A phenylalanine sits on a surface loop of the target, a phosphotyrosine protein phosphatase I domain-containing protein from Bacillaceae, with a mix of nonpolar and charged side chains nearby. A 72-residue minibinder lays its first and fourth helices across this site. Every structure and binding outcome described here is a computed prediction, and none has been measured in an experiment.

Target sequence: MTNVLFVCTGNTCRSPMAEALFRHLCDIDSVDVRSAGVFAVDGSNASHHAIEALKEKGIECIHQSSSLTNELVEWATVILTMTNNHKQAVIDLYPHVGRKTFTLSEYVGEENGEKRDISDPFGGTLAMYRQTLSDLQELIQQLVKKLQK

Starting binder: SAEEVRVFQRLLVRAYRIARRRGVESSRASLTAAYEAFVASLEGDDRAFLESLGERGKRRFVRVLQVGIDDQ

Co-folded model of the target and the binder:
């Protein structure tokens, strides 16, 4: 059983898009997915641009934001952060999860030698959300392939 | 403890929202000053909790706060 937790700042932009993409692309019965934010307040909707960008790809996003909690980090078998700074924040809050906490980019094994953080589209245009979603889709396709092995 | 992390994170979210609203710069000095002002604005158990963490806890709080501010 693999429990994937995506983490960003507010859980209204990047990590909801990552969760929705993963849920859409992954059909492995033994895998589950959630998302959370280090600075999230529970119960907010995803950004309307995030919902619209997903809808353009035929993906429905029904989302309520979640704070990162001890219960969620214990539930997770792997924690995948949008940025290296988020990775450090997760480990600062929950030191015992360091061995299962990675940036998404580093976990899927991008071989360029540099980690690539996922840009925050917050406050930006639909076009910026589309680009962020495209970047996430590329990485999440690699993630699904990795989890199938 | 799990309860202490919950309190830490709740206060961290509150400090983050205040710092963001006020446009606090992402420097160690500015965020340390924002932390000190935040603690001074607290009363009771919340203030006592943060004060009890010492210098190590203060540095941890400021470091995580900086992550949120930098992510804008």
């Amino acid at each position: 059983m693999t429990n994937v937790l995506f983490v960003c700042t507010g859980n209204t932009c990047r990590s909801p898009m990552a969760e929705a993409l993963f849920r859409h692309l992954c059909d492995i019965d033994s895998v589950d997915v959630r998302s959370a934010g280090v600075f999230a307040v529970d119960g907010s909707n995803a950004s309307h641009h995030a919902i619209e960008a997903l809808k353009e790809k035929g993906i429905e996003c029904i989302h309520q934001s979640s704070s990162l909690t001890n219960e969620l980090v214990e539930w997770a078998t792997v924690i995948l952060t949008m940025t290296n700074n988020h990775k450090q924040a997760v480990i600062d809050l929950y030191p015992h999860v360091g061995r299962k906490t990675f940036t998404l980019s580093e976990y899927v094994g991008e071989e360029n030698g540099e980690k690539r953080d996922i840009s925050d589209p917050f406050g930006g245009t639909l076009a910026m959300y589309r680009q962020t979603l495209s970047d996430l889709q590329e990485l999440i396709q690699q993630l699904v392939k990795k989890l199938q092995k | 403890s799990a309860e202490e992390v919950r309190v830490f994170q709740r206060l961290l979210v509150r400090a983050y929202r205040i710092a963001r609203r006020r446009g606090v710069e992402s420097s160690r000095a500015s965020l340390t000053a924002a932390y000190e002002a935040f603690v001074a604005s607290l009363e009771g158990d919340d203030r006592a909790f943060l004060e009890s963490l010492g210098e190590r806890g203060k540095r941890r709080f400021v470091r995580v706060l900086q992550v949120g501010i930098d992510d804008q």

That phenylalanine is target F39, and binder L12, V13 and Y16 gather around it. Each round is compared with the reference, the best design so far, which at first is the starting binder.

Round 1 changes V to F at position 5, V to S at 67, D to Y at 70 and D to K at 71. Binder V5 rests on target Y94, V67 lies against target N85, H86 and A89, and D70 has no steady partner. Binder D71, in the tail loop, hydrogen-bonds to target T9 and pairs with R14, close to the like-charged D120. The variant ranks far worse, with no reliable bound arrangement. A lysine facing target R14 could be repelled, though any of the four changes may contribute.

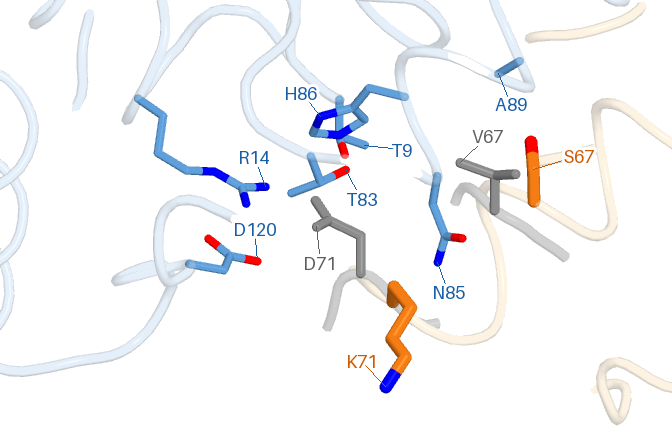
D to K at position 71 and V to S at 67 near target R14, H86 and D120, with old side chains gray, new ones orange and target residues blue. Each close-up shows one of several predicted models, with close polar atoms joined by dashes; the discussion ignores those that don't recur across predictions.

In round 2, Q becomes M at position 9 and L becomes R at 65. Binder Q9, on helix 1, hydrogen-bonds to target Y94 and the backbone of V38 and L68, while L65, on helix 4, only grazes target F39. Computed binding goes down sharply, and the binder cannot be placed with confidence. Methionine cannot reproduce the amide's bonds, and arginine brings charge near a nonpolar ring, so either could be responsible.

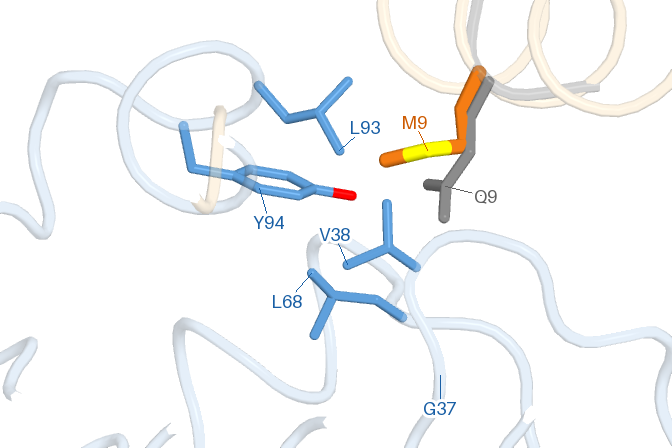
Q to M at position 9, laid onto the earlier design's pose, beside target V38, L68 and Y94.

Round 3 pairs Q to L at position 9 with Y to V at 16, replacing the same glutamine and a tyrosine that leans on target F39. This design ranks far worse and has no dependable pose. Losing the hydrogen bonds and a broad aromatic contact together may be too much.

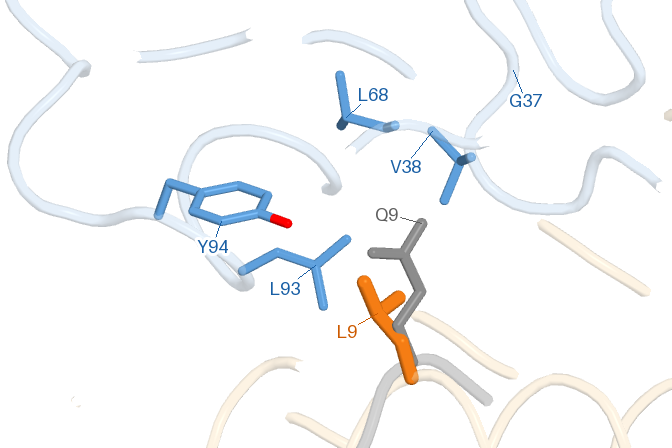
Q to L at position 9, with target V38, L68 and Y94.

Round 4 brings V to K at position 13 and Q to P at 72. Binder V13 touches target F39, and the terminal Q72 has no lasting contact. Computed binding goes up, making this the new reference. K13 still lies on target F39 and adds a hydrogen bond to S67, while P72 settles on target F122. Lysine plausibly suits the spot because its carbon chain can cover a ring while its tip reaches a polar partner, but the proline may matter as much. Elsewhere, binder V64 gains target A89, Q9 loses its bond to target V38, and D71 now bonds to target T9 through its own backbone.

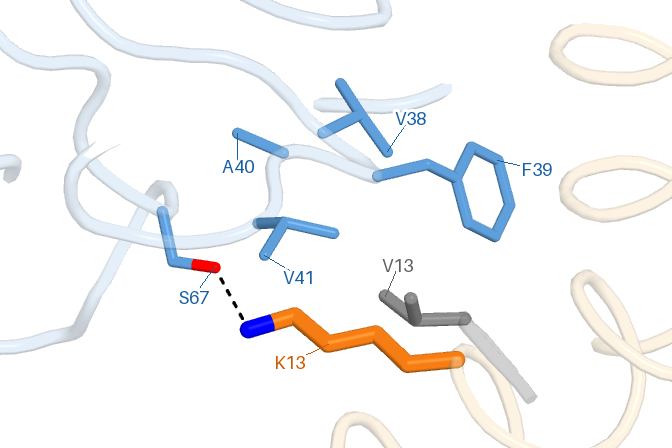
V to K at position 13, near target F39 and S67.

Round 5 tries G to I at position 68 and D to G at 71. Binder G68 skims target T9 and F39, and D71 holds the salt bridge to target R14. The result ranks far worse, with no trustworthy placement. Glycine gives up the charge pair, and isoleucine may crowd a place where helix 4 runs close to the target.

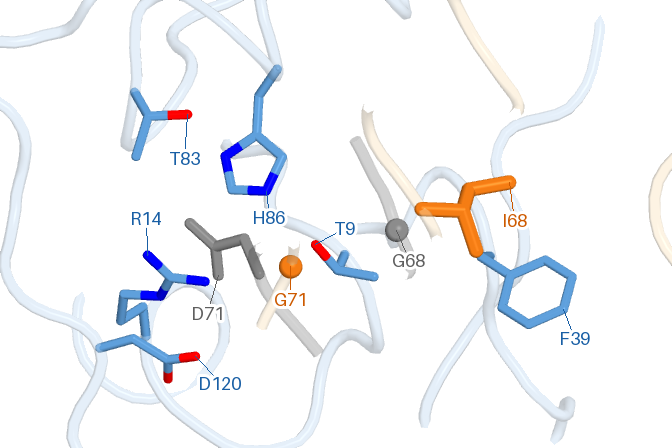
D to G at position 71 and G to I at 68, among target T9, R14 and F39.

Round 6 changes R to Y at position 63, where the arginine forms a salt bridge with target D92, and P to D at 72, where the proline rests on target F122. Computed binding goes down a long way. Y63 hydrogen-bonds to target N85 and touches Q88, D72 hardly reaches target F122, and binder V64 slips off target D92. The new contacts apparently do not repay the loss of a charge pair and of ring-against-ring packing.

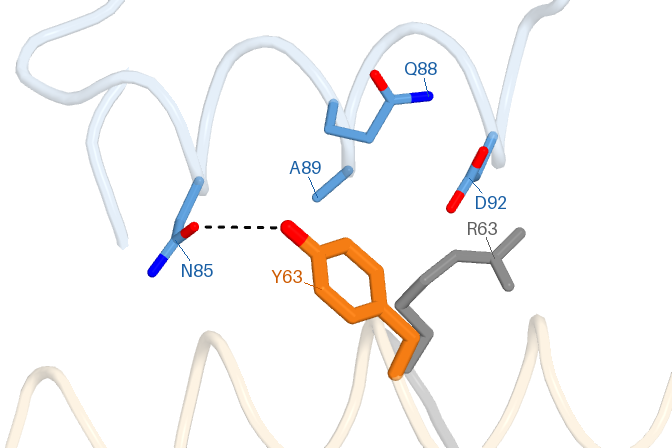
R to Y at position 63, facing target N85, Q88 and D92.

Round 7 combines K to L at position 13, Y to R at 16, S to T at 30 and V to L at 64. Binder K13, Y16 and V64 all touch target F39; K13 also bonds to target S67, V64 also meets target A89 and D92, and S30 has no regular contact. The combination ranks far worse. L13 and R16 stay on F39, but the S67 bond is gone, L64 trades F39 for target L93, and binder V67 loses target H86 and A89. The longer leucine may be nudging helix 4 out of place.

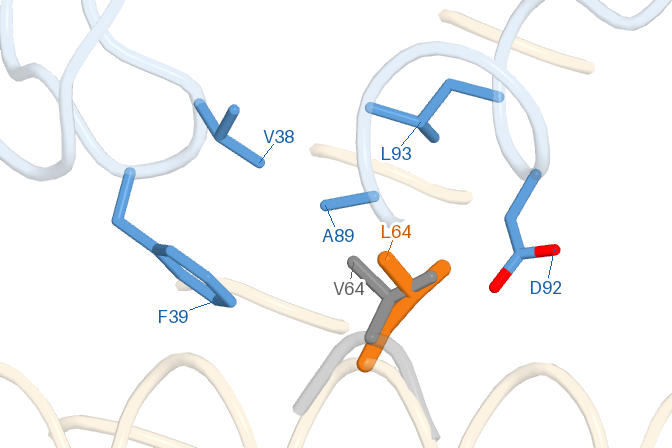
V to L at position 64, between target F39, A89, D92 and L93.

In round 8, V becomes F at position 7, which has no steady contact, and L becomes R at 12, which lies against target F39. Computed binding goes down steeply, and no convincing complex emerges. A long, charged side chain in a nonpolar contact is the likelier cause, although it is not tested alone.

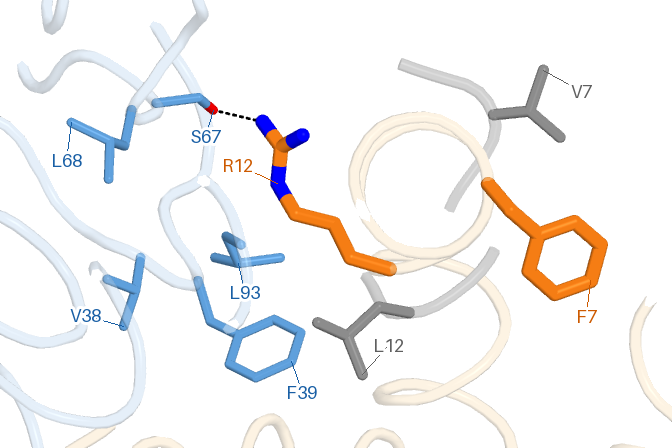
L to R at position 12 and V to F at 7, with target V38, F39 and L93.

Round 9 changes V to N at position 5 and R to F at 17, at opposite ends of helix 1. Binder V5 touches target Y94, while R17 has no consistent partner. The design ranks better, and both changes pass into the reference. N5 hydrogen-bonds to the backbone of target L93, F17 covers target V41, and binder V64 picks up L93 too. A polar bond at one end and nonpolar contact at the other may together seat the helix more firmly.

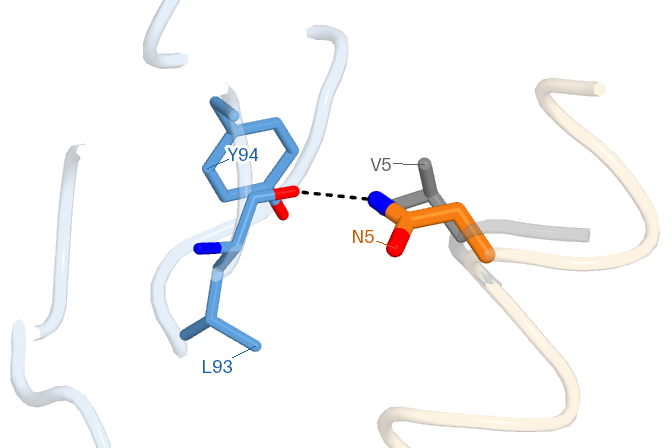
V to N at position 5, next to target L93 and Y94.

Round 10 takes E to D at position 36, on helix 2 and without steady target contact, and V to A at 64, whose valine touches target F39, A89, D92 and L93. There is a large drop in computed binding. A64 merely brushes F39, though binder N5 gains target Y94. Lost packing at 64 seems the likeliest explanation in this sequence.

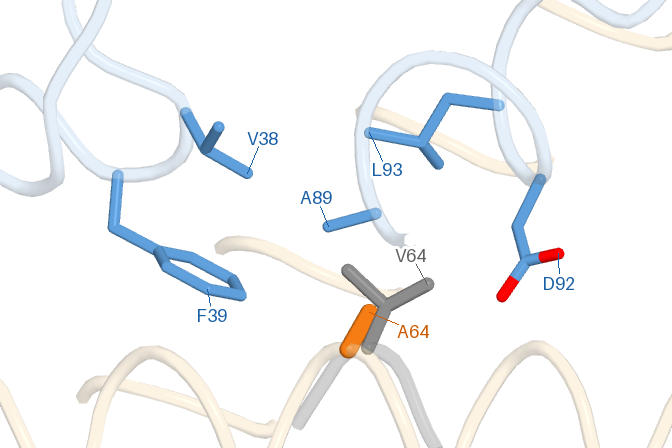
V to A at position 64, with target F39, A89, D92 and L93.

Round 11 changes L to V at position 12, Y to L at 16, F to G at 17 and R to V at 60. Binder L12 and Y16 touch target F39, F17 touches target V41, and R60 bonds to the backbone of target D92. The variant ranks far worse, and its position on the target is uncertain. Trimming four contacting side chains at once probably removes too much interface.

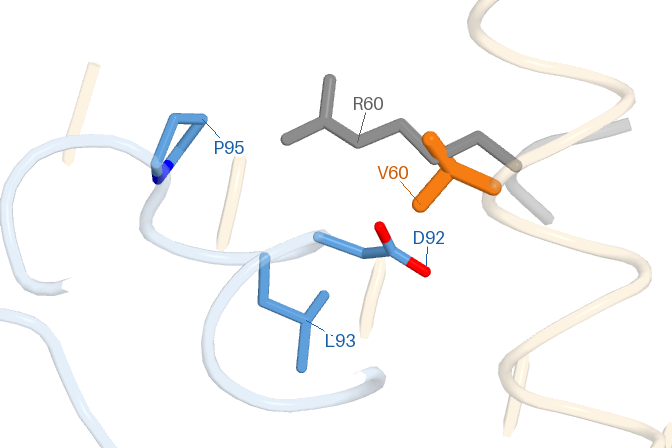
R to V at position 60, near target D92, L93 and P95.

Round 12 makes L to A at position 12 and V to A at 64. Both old residues touch target F39, and V64 also meets target A89, D92 and L93. The ranking is about level, so the reference stays. A12 only grazes F39 and L93, and A64 keeps L93. Binder Q9 switches its bonds from target L68 and Y94 to N70 and the L93 backbone, while N5 gives up that backbone for contact with target P95. Two small residues may let the binder settle differently, offsetting the lost packing.

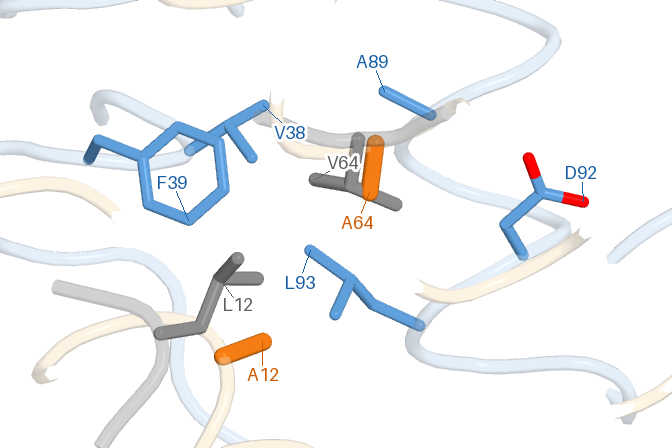
V to A at position 64 and L to A at 12, around target F39 and L93.

Round 13 introduces F to M at position 8, L to D at 12, G to N at 68 and P to N at 72. Binder F8, L12 and P72 rest on target L93, F39 and F122 respectively, and G68 skims target T9 and F39. Computed binding goes far down, leaving no credible pose. An acid beside F39 is a reasonable suspect, as is lost nonpolar contact elsewhere.

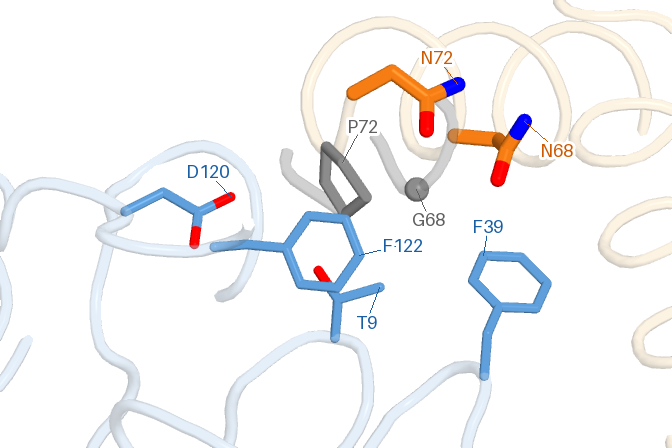
P to N at position 72 and G to N at 68, laid onto the earlier design's pose, with target T9, F39 and F122.

Round 14 joins Q to V at position 9 with V to A at 64. Binder Q9 bonds to target Y94 and the L68 backbone and lies against L93 and Y94; V64 sits among target F39, A89, D92 and L93. This pair ranks worse. V9 keeps the packing without the bonds, A64 makes only glancing contact, and binder F8 loses target L93, although L12 gains it. Thinner packing at 8 and 64 may account for the decline.

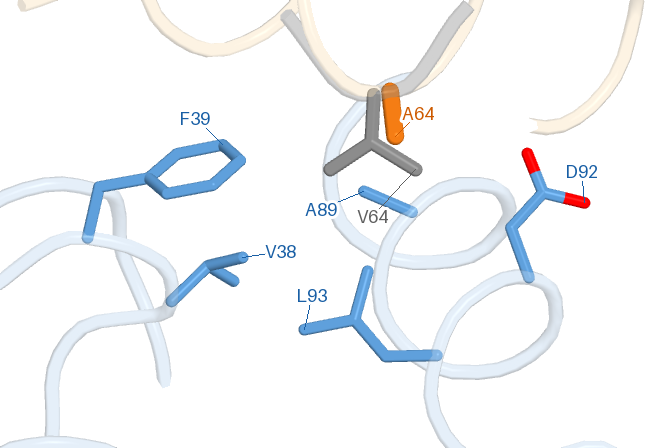
V to A at position 64, beside target F39, D92 and L93.

Round 15 changes N to Q at position 5, Q to V at 9, L to S at 12 and E to D at 36. Binder N5 bonds to the target L93 backbone, Q9 bonds to target L68 and Y94, L12 touches target F39, and E36 has no steady partner. Computed binding goes up, and all four changes enter the reference. Q5 keeps the L93 bond and adds one to target N70, V9 lies on target L93 and Y94, and S12 makes only light contact. Binder K13 moves a backbone bond from target A40 to L68, and both K13 and F17 gain packing on F39. Smaller residues at 9 and 12 may let helix 1 fit more snugly, but no single change can be credited.

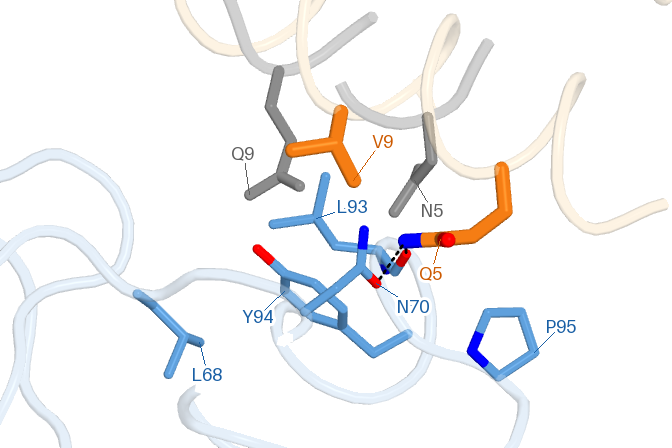
Q to V at position 9 and N to Q at 5, with target N70, L93 and Y94.

In round 16, Q becomes N at position 5 and V becomes A at 64. Binder Q5 bonds to target N70 and L93, and V64 touches target F39, D92 and L93. The design ranks worse. Each new residue retains only its L93 contact, suggesting that the shorter side chains fall short of their other partners.

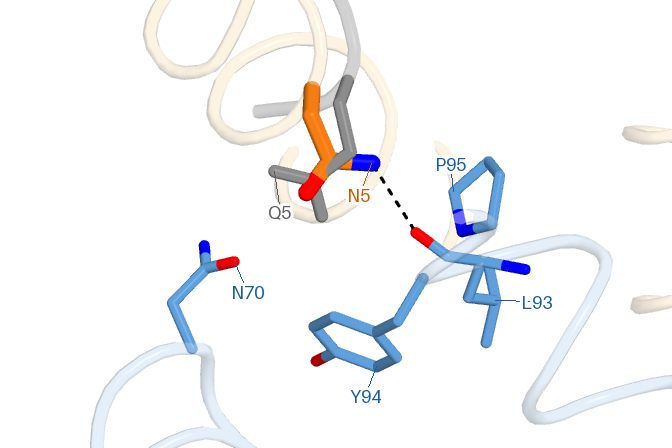
Q to N at position 5, near target N70 and L93.

Round 17 changes S to A at position 12, where serine lightly touches target F39 and L93, and V to A at 64, where valine meets target F39, D92 and L93. Computed binding is essentially unchanged, and the reference is kept. A12 contacts as lightly as serine, and A64 holds only L93, while binder R6 gains a salt bridge to target E71 and F17 reaches target A40. As in round 12, alanine at 12 seems to make alanine at 64 tolerable, though the contacts do not clearly show why.

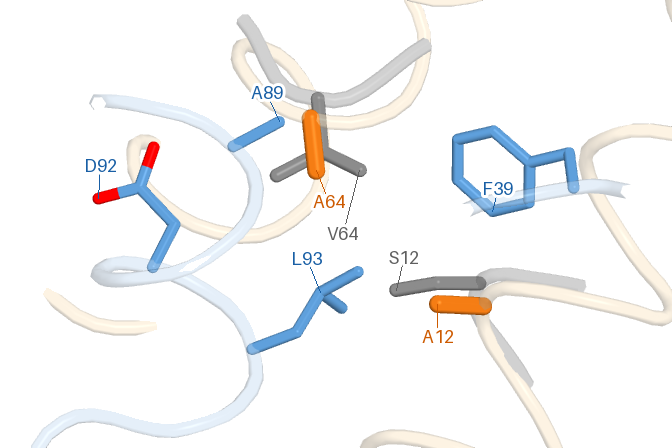
V to A at position 64 and S to A at 12, with target F39, D92 and L93.

The best design overall comes from round 15. It ranks far better than the start, has a confidently predicted interface, and carries the new residues Q5, V9, S12, K13, F17, D36 and P72.

Final binder: SAEEQRVFVRLSKRAYFIARRRGVESSRASLTAAYDAFVASLEGDDRAFLESLGERGKRRFVRVLQVGIDDP

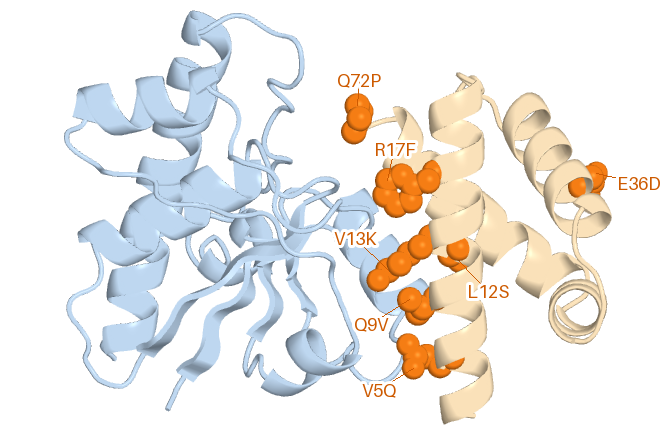
The whole final complex, with the target pale blue, the binder pale orange and side chains that differ from the start as orange spheres.

The predictions favor a binder that surrounds target F39 and L93 with nonpolar surface: aromatic rings at binder positions 8, 16 and 17, and compact valines at 9 and 64. Alongside these, they favor polar groups with reach, namely glutamine at 5 for target N70 and the L93 backbone, and lysine at 13 for target S67 and the L68 backbone. Position 12 can be small. On helix 4 and the tail, the favored design has arginines at 60 and 63 for target D92, valine at 67 against target N85, H86 and A89, aspartate at 71 for target R14, and proline at 72 on target F122.

The predictions disfavor designs with charge at binder position 12, added bulk at 68, or loss of the tyrosine at 16 or the salt bridges at 63 and 71. Alanine at 64 breaks even only alongside alanine at 12. Because every round makes several changes, each of these preferences is an inference from combinations.